Tuning a minibinder against DNA topoisomerase

The surface this binder covers on DNA topoisomerase (ATP-hydrolyzing) is mostly helical, with isoleucine, alanine and methionine side chains set among charged and polar ones. All structures and binding effects here are computed, not measured.

The target sequence, possibly a single domain: MDADRQNALARREIIAAHLKVLDRLEELVEICSTVAGDTSELRSAVQFAFGISPIAADAVLTMQVKRFTPSQRHMIQKELADIDHWLQRSMEA

The 85-residue starting binder: SRRLRRALRRAKDDFEEADSDSNSAQIDVIIALDNLKESEGADDDKRREARDELRDAKSVLKRREREAQEAWENYQAAIRAVAAS

Predicted structure:
């Protein structure tokens, strides 16, 4: 597996986590408003609640609020589809 | 007018592309930071490469953010032009 494919997989993981969280935004807000500990404890709570990796949890926690709109959700869905098509073609080569 | 509305559509598309590029650059910084953290046990050359990649990713992000801001301003100007016509 080359570096381009490894980067694409990491990127896909982050984008998929963004979409997953956007489906359950109220849960994200609840976690962020109730976890009493430090950033590491918050990251772990997000990881557990959404079943995502540490890098994806970091990406979720740094996501800008402007991305919570339907138009941004559509663009993120398209980006995920583009990554999946690229990964499929790279596997067939 | 039709000309102004076509220019507005183009400006909107340009902003959406620039904003998407900015979001992609943010993801690159996140990945570069994670790679740097994982380089802790590597040799000096690998750690230096990870630091350089993070610096470069941050520089690209800054540029993408400026481009997105400029595209946003162009988009707002196009909105005002249509409204004034």
């Amino acid at each position: 597996m080359d570096a381009d494919r490894q980067n694409a997989l990491a990127r896909r993981e982050i984008i998929a986590a963004h979409l997953k969280v956007l489906d359950r935004l109220e849960e994200l807000v609840e976690i962020c408003s109730t976890v009493a500990g430090d950033t590491s404890e918050l990251r772990s709570a997000v990881q557990f609640a959404f079943g995502i990796s540490p890098i994806a949890a970091d990406a979720v926690l740094t996501m800008q609020v402007k991305r919570f709109t339907p138009s941004q959700r559509h663009m993120i869905q398209k980006e995920l589809a583009d990554i999946d098509h690229w990964l499929q073609r790279s596997m067939e080569a | 007018s039709r000309r102004l509305r076509r220019a507005l559509r183009r400006a909107k598309d340009d902003f959406e592309e620039a904003d998407s590029d900015s979001n992609s650059a943010q993801i690159d910084v996140i990945i570069a930071l994670d790679n740097l953290k994982e380089s802790e046990g590597a040799d000096d050359d690998k750690r230096r490469e990870a630091r350089d990649e993070l610096r470069d990713a941050k520089s690209v992000l800054k540029r993408r953010e400026r481009e997105a801001q400029e595209a946003w301003e162009n988009y707002q100007a196009a909105i005002r032009a249509v409204a004034a016509s």

The binder docks through its first helix. Its Ile27 and Ile31 lie against target Arg11 and Ile14, and its Ile30 against target Ile55 and Ala59, while its Glu16, Asp19 and Asn23 reach target Met75, Lys66 and Arg67, respectively. Each variant is built on and compared with the best design so far, the working design.

Aspartate in place of Asn23 and tyrosine in place of Asp34 likely make a far better binder than the starting design. Asp23 forms salt bridges with target Lys66 and Arg67, where asparagine only rested against Arg67. Tyr34 keeps the contact with target Ile55, adds Pro54 and hydrogen-bonds to Asp58. Charge pairing and broader packing may both contribute, and both substitutions carry forward.

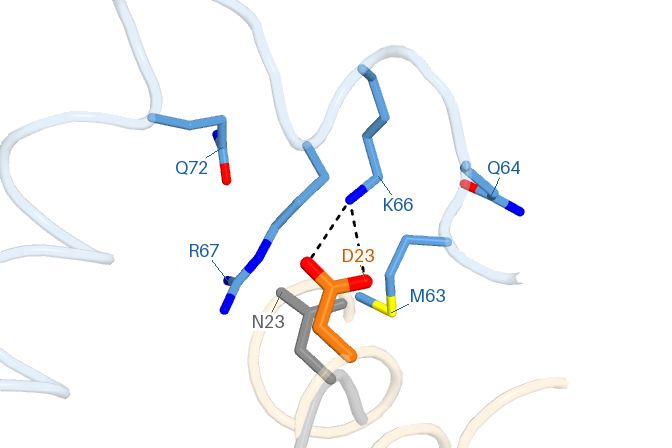
Aspartate (orange) in place of Asn23 (gray), with target residues including Lys66 and Arg67 in blue. In every panel, a dashed line is a polar contact in that particular model; a bond that most other predictions lack is treated as absent in the text.

With aspartate in place of Glu16, valine in place of Asp19 and serine in place of Asp28, predicted affinity improves. Asp16 hydrogen-bonds to target Ser71 and Gln72, where glutamate had no lasting partner. Val19 trades a salt bridge for packing against target Lys66 and Gln72, and Ser28 trades one for a hydrogen bond to target Arg11. Those charge pairs appear dispensable, and all three substitutions join the working design.

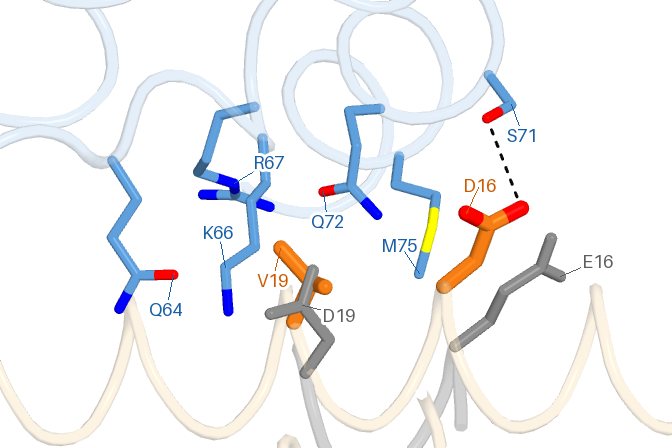
Valine in place of Asp19 and aspartate in place of Glu16, near target Lys66, Ser71 and Gln72.

So here's the deal with aspartate in place of Ser20, leucine in place of Ile30 and valine in place of Ile31: the variant is predicted to bind far worse. Asp20 pairs with target Arg67 but puts a negative charge beside Glu79, serine's former hydrogen-bond partner. Leu30 loses target Ile55 and Thr62, and Val31 leaves target Ala10, Arg11 and Ile14 for Asn7. Repulsion and poorer packing are both suspects, and nothing is kept.

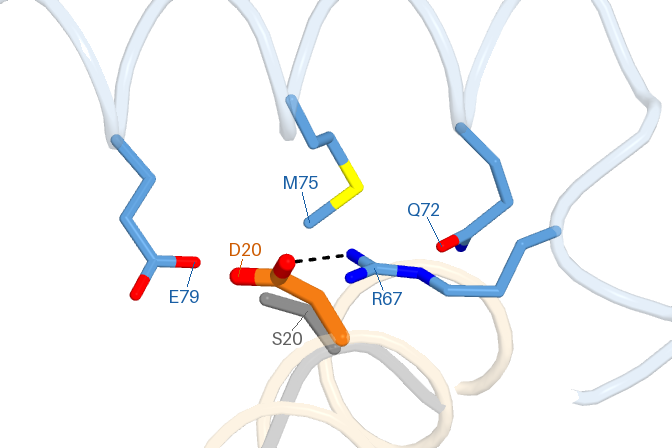
Aspartate in place of Ser20, near target Arg67, Met75 and Glu79.

For glutamate in place of Asp14 and serine in place of Ala42, modelled binding is essentially unaltered. Neither binder position, one in the first helix and one in a loop, holds on to the target before or after. The working design stays as it is.

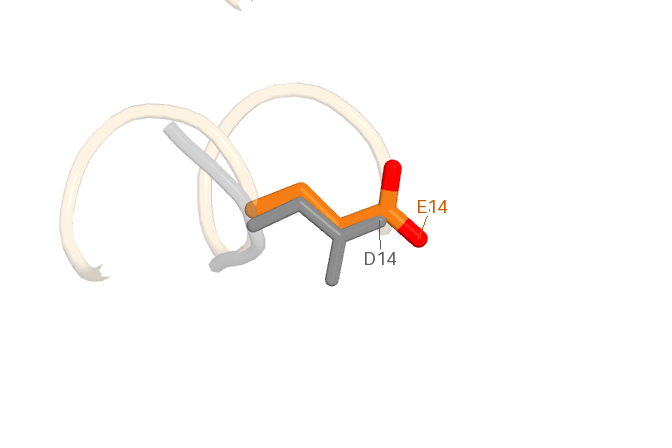
Glutamate in place of Asp14, with no target residue close enough to draw.

With methionine in place of Ser20, valine in place of Ile31 and histidine in place of Asn35, the modelled interface is plausibly less stable. Met20 lies against target Arg67 and Met75 but gives up the hydrogen bond to Glu79. His35 loses the one to target Asn7, and the shorter Val31 only grazes target Ile14 and Ile55. Any of these losses could matter, and the variant is dropped.

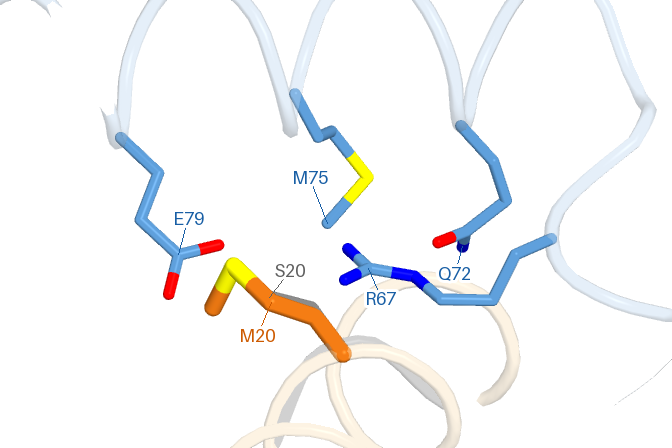
Methionine in place of Ser20, near target Arg67, Met75 and Glu79.

Valine in place of Ile30, isoleucine in place of Tyr34 and glutamine in place of Asn35 produce far looser predicted binding than the working design. Gln35 preserves the hydrogen bond to target Asn7, so suspicion falls on the others. Val30 loses target Ile55 and Ala59, while Ile34 has no hydroxyl for tyrosine's hydrogen bonds to target Asp58 and the Pro54 backbone. None is retained.

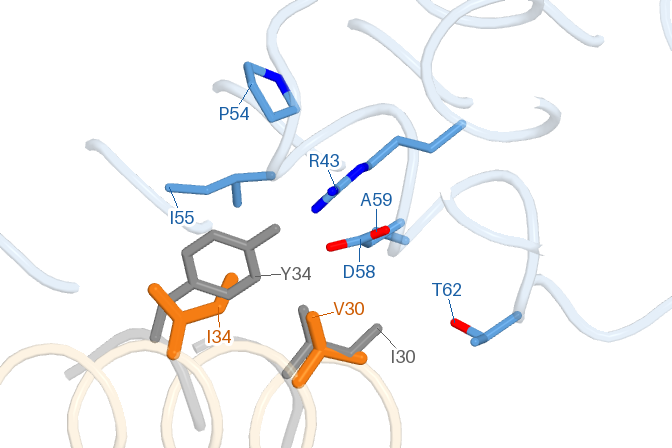
Valine in place of Ile30 and isoleucine in place of Tyr34, near target Pro54, Ile55, Asp58 and Ala59.

Tyrosine in place of Phe15, valine in place of Ile30 and phenylalanine in place of Tyr34 likely give a poorer binder in the prediction. Either ring at binder position 15 just brushes target Lys66. Val30 keeps only target Ala59, and Phe34 touches target Ile55 without bonding to Pro54 or Asp58. The hydroxyl may matter, though the smaller residue 30 confounds that reading. The working design stands.

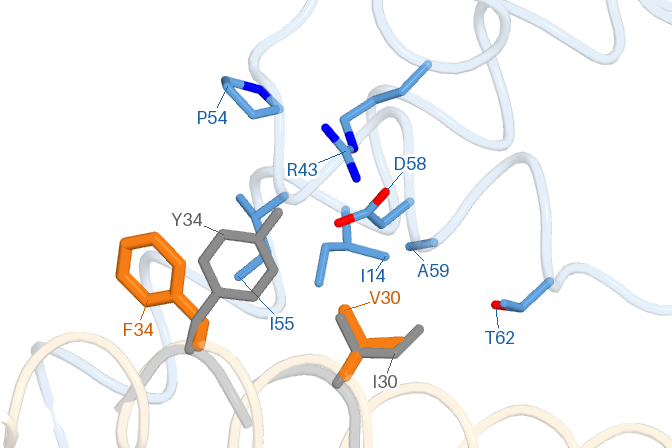
Valine in place of Ile30 and phenylalanine in place of Tyr34, near target Ile55, Asp58 and Ala59.

With aspartate in place of Ser20 and valine in place of Ser22, computed affinity is reduced. Asp20 again gains a salt bridge to target Arg67 while facing the like charge of Glu79. Val22 touches target Gln64 but loses serine's hydrogen bond to it. The new bridge apparently cannot cover these costs, and neither substitution is kept.

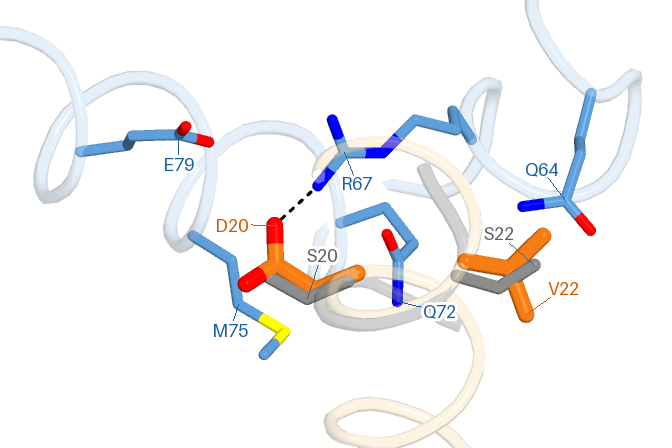
Aspartate in place of Ser20 and valine in place of Ser22, near target Gln64, Arg67 and Glu79.

Here's the deal with isoleucine in place of Val19 and asparagine in place of Asp23: the variant is expected to bind worse. Ile19 meets the same target residues as valine, Lys66 and Gln72, while neutral Asn23 stays against target Arg67 without the salt bridge. Losing that pairing with nothing gained may explain the result, though isoleucine's bulk could contribute. Both are set aside.

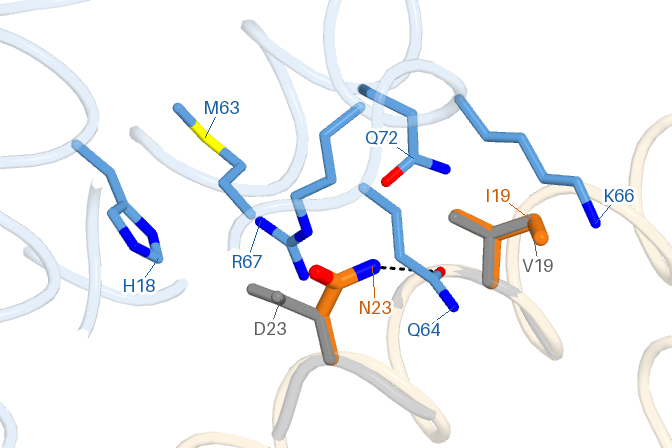
Isoleucine in place of Val19 and asparagine in place of Asp23, near target Lys66, Arg67 and Gln72.

For tyrosine in place of Phe15, phenylalanine in place of Ser20 and glycine in place of Asp23, the prediction is improved binding. Phe20 gives up serine's hydrogen bond but spreads across target Met75, Ile76 and Glu79. Tyr15 still only skims target Lys66, and Gly23 forfeits the salt bridge to target Arg67. The ring's added packing plausibly outweighs the lost polar contacts, although no variant isolates it. All three enter the working design.

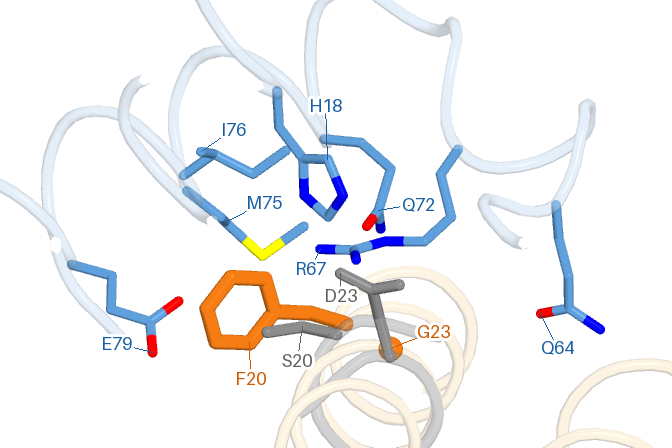
Phenylalanine in place of Ser20 and glycine in place of Asp23, near target Arg67, Met75, Ile76 and Glu79.

With aspartate in place of Glu17, glutamate in place of Phe20 and glutamine in place of Tyr34, the computed interface is plausibly less stable. Binder residue 17 remains marginal. Glu20 loses target Ile76 and brings like charge to Glu79, while Gln34 keeps target Ile55 but loses Pro54 and Asp58. Removing the rings probably weakens both ends of the interface, and the variant is discarded.

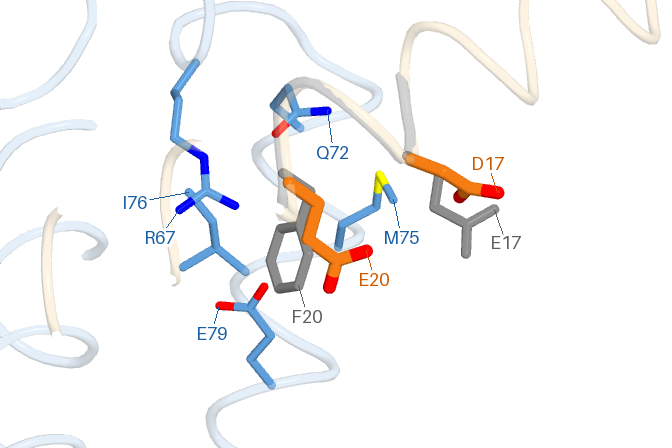
Glutamate in place of Phe20 and aspartate in place of Glu17, near target Met75, Ile76 and Glu79.

Glutamate in place of Val19, histidine in place of Phe20 and valine in place of Ile31 produce looser modelled binding than the working design. Glu19 gains a salt bridge to target Lys66 and His20 a hydrogen bond to target Glu79. However, His20 misses target Ile76, and Val31 loses target Arg11 and Ile14. The polar gains seem not to repay the lost packing, so nothing carries forward.

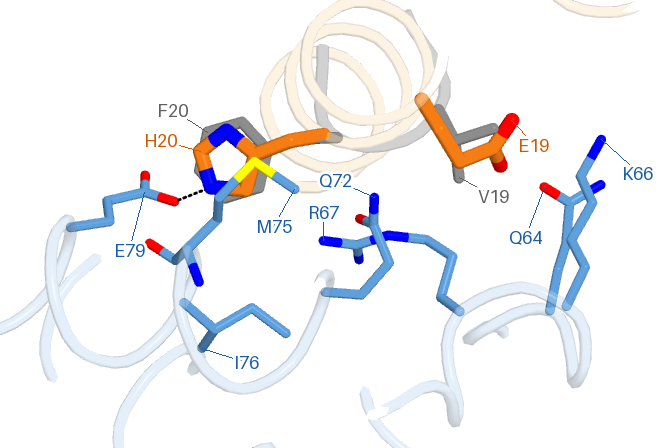
Histidine in place of Phe20 and glutamate in place of Val19, near target Lys66, Ile76 and Glu79.

Isoleucine in place of Tyr15, alanine in place of Val19 and aspartate in place of Asn35 are predicted to make a poorer binder. Ile15 and Asp35 lose faint contacts with target Lys66 and Asn7, respectively. Ala19 still meets target Lys66 but no longer reaches Gln72, perhaps the more important loss. The working design is unchanged.

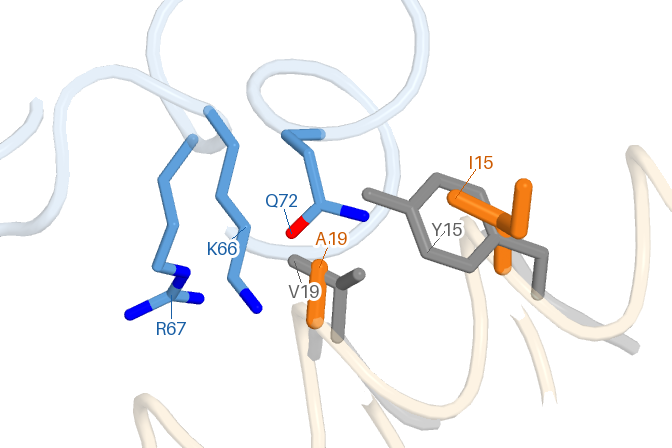
Alanine in place of Val19 and isoleucine in place of Tyr15, near target Lys66, Arg67 and Gln72.

With alanine in place of Asp16, methionine in place of Phe20 and glutamate in place of Ile31, expected affinity is greatly reduced. Met20 retains the ring's partners, but Ala16 loses the hydrogen bond to target Ser71. Glu31 leaves target Ala10 and pairs with Arg11, which loses hydrogen bonds to binder Ser28 and the Ser24 backbone. A charge at this largely nonpolar spot may unsettle its neighbors. None is kept.

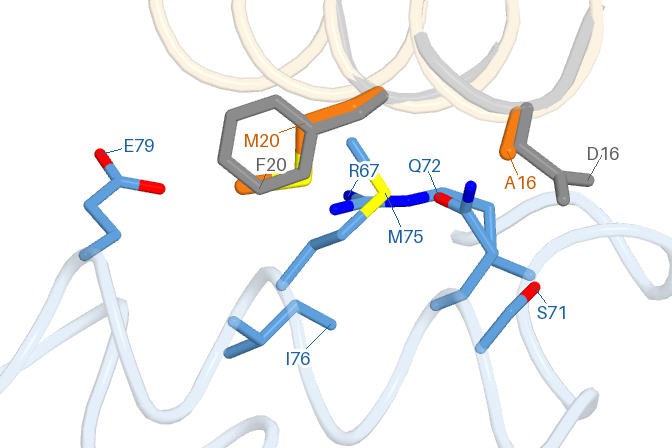
Methionine in place of Phe20 and alanine in place of Asp16, near target Ser71, Met75 and Ile76.

The deal with glutamate in place of Asp16, aspartate in place of Phe20 and alanine in place of Lys58 is that predicted binding is worse. Binder position 58, on the second helix, has no lasting target contact either way. Glu16 shifts a hydrogen bond from target Ser71 to Gln72. Asp20 bridges to target Arg67 but loses Ile76 and sits near negative Glu79, making it the likeliest culprit. The variant is dropped.

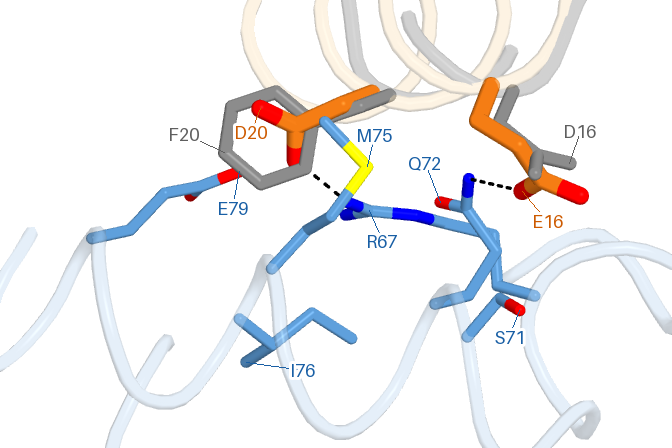
Aspartate in place of Phe20 and glutamate in place of Asp16, near target Arg67, Ser71 and Glu79.

For tryptophan in place of Glu17 and phenylalanine in place of Asn35, modelled binding is impaired. Both positions go from glancing contact to real packing, Trp17 against target Met75 and Phe35 against target Gln6 and Asn7. Binder Ile27 loses target His18, but the contacts do not clearly explain the result. Neither substitution is adopted.

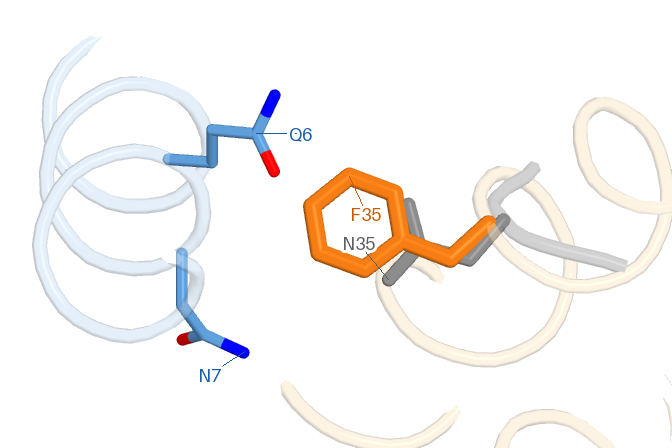
Phenylalanine in place of Asn35, near target Gln6 and Asn7.

The best design overall is the tenth variant, predicted to bind far better than the start, with a confidently modelled interface. It carries the new residues Tyr15, Asp16, Val19, Phe20, Gly23, Ser28 and Tyr34.

Its sequence: SRRLRRALRRAKDDYDEAVFDSGSAQISVIIALYNLKESEGADDDKRREARDELRDAKSVLKRREREAQEAWENYQAAIRAVAAS

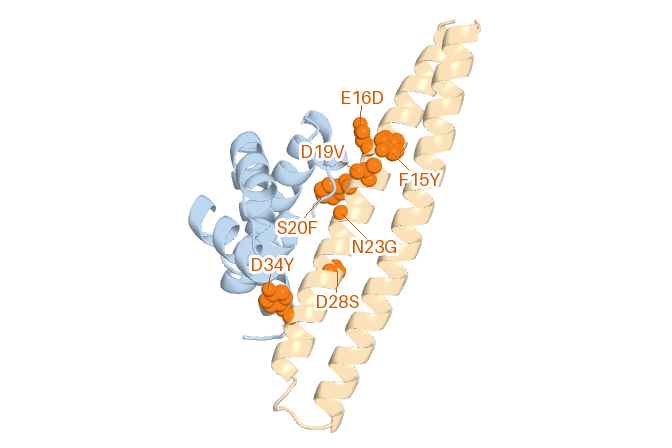
The final complex, with the target pale blue, the binder pale orange and side chains that differ from the start as orange spheres.

For this target, the predictions favor a helix with an aliphatic middle flanked by aromatic residues. Binder Ile27 and Ile31 cover target Arg11 and Ile14, and binder Ile30 covers target Ile55 and Ala59. On one side, Phe20 lies across target Met75, Ile76 and Glu79; on the other, Tyr34 offers a ring to target Ile55 and hydrogen bonds to Pro54 and Asp58. In support, Asp16 bonds to target Ser71 and Gln72, a medium-sized Val19 fits against target Lys66 and Gln72, and the small, polar Ser24 and Ser28 hold target Arg11.

Since the substitutions come in groups, each preference is an inference. Still, the predictions consistently disfavor variants that put an acid at binder position 20, replace Ile30, Ile31 or Tyr34, or give up the packing of Phe20 or Ile31 for a salt bridge.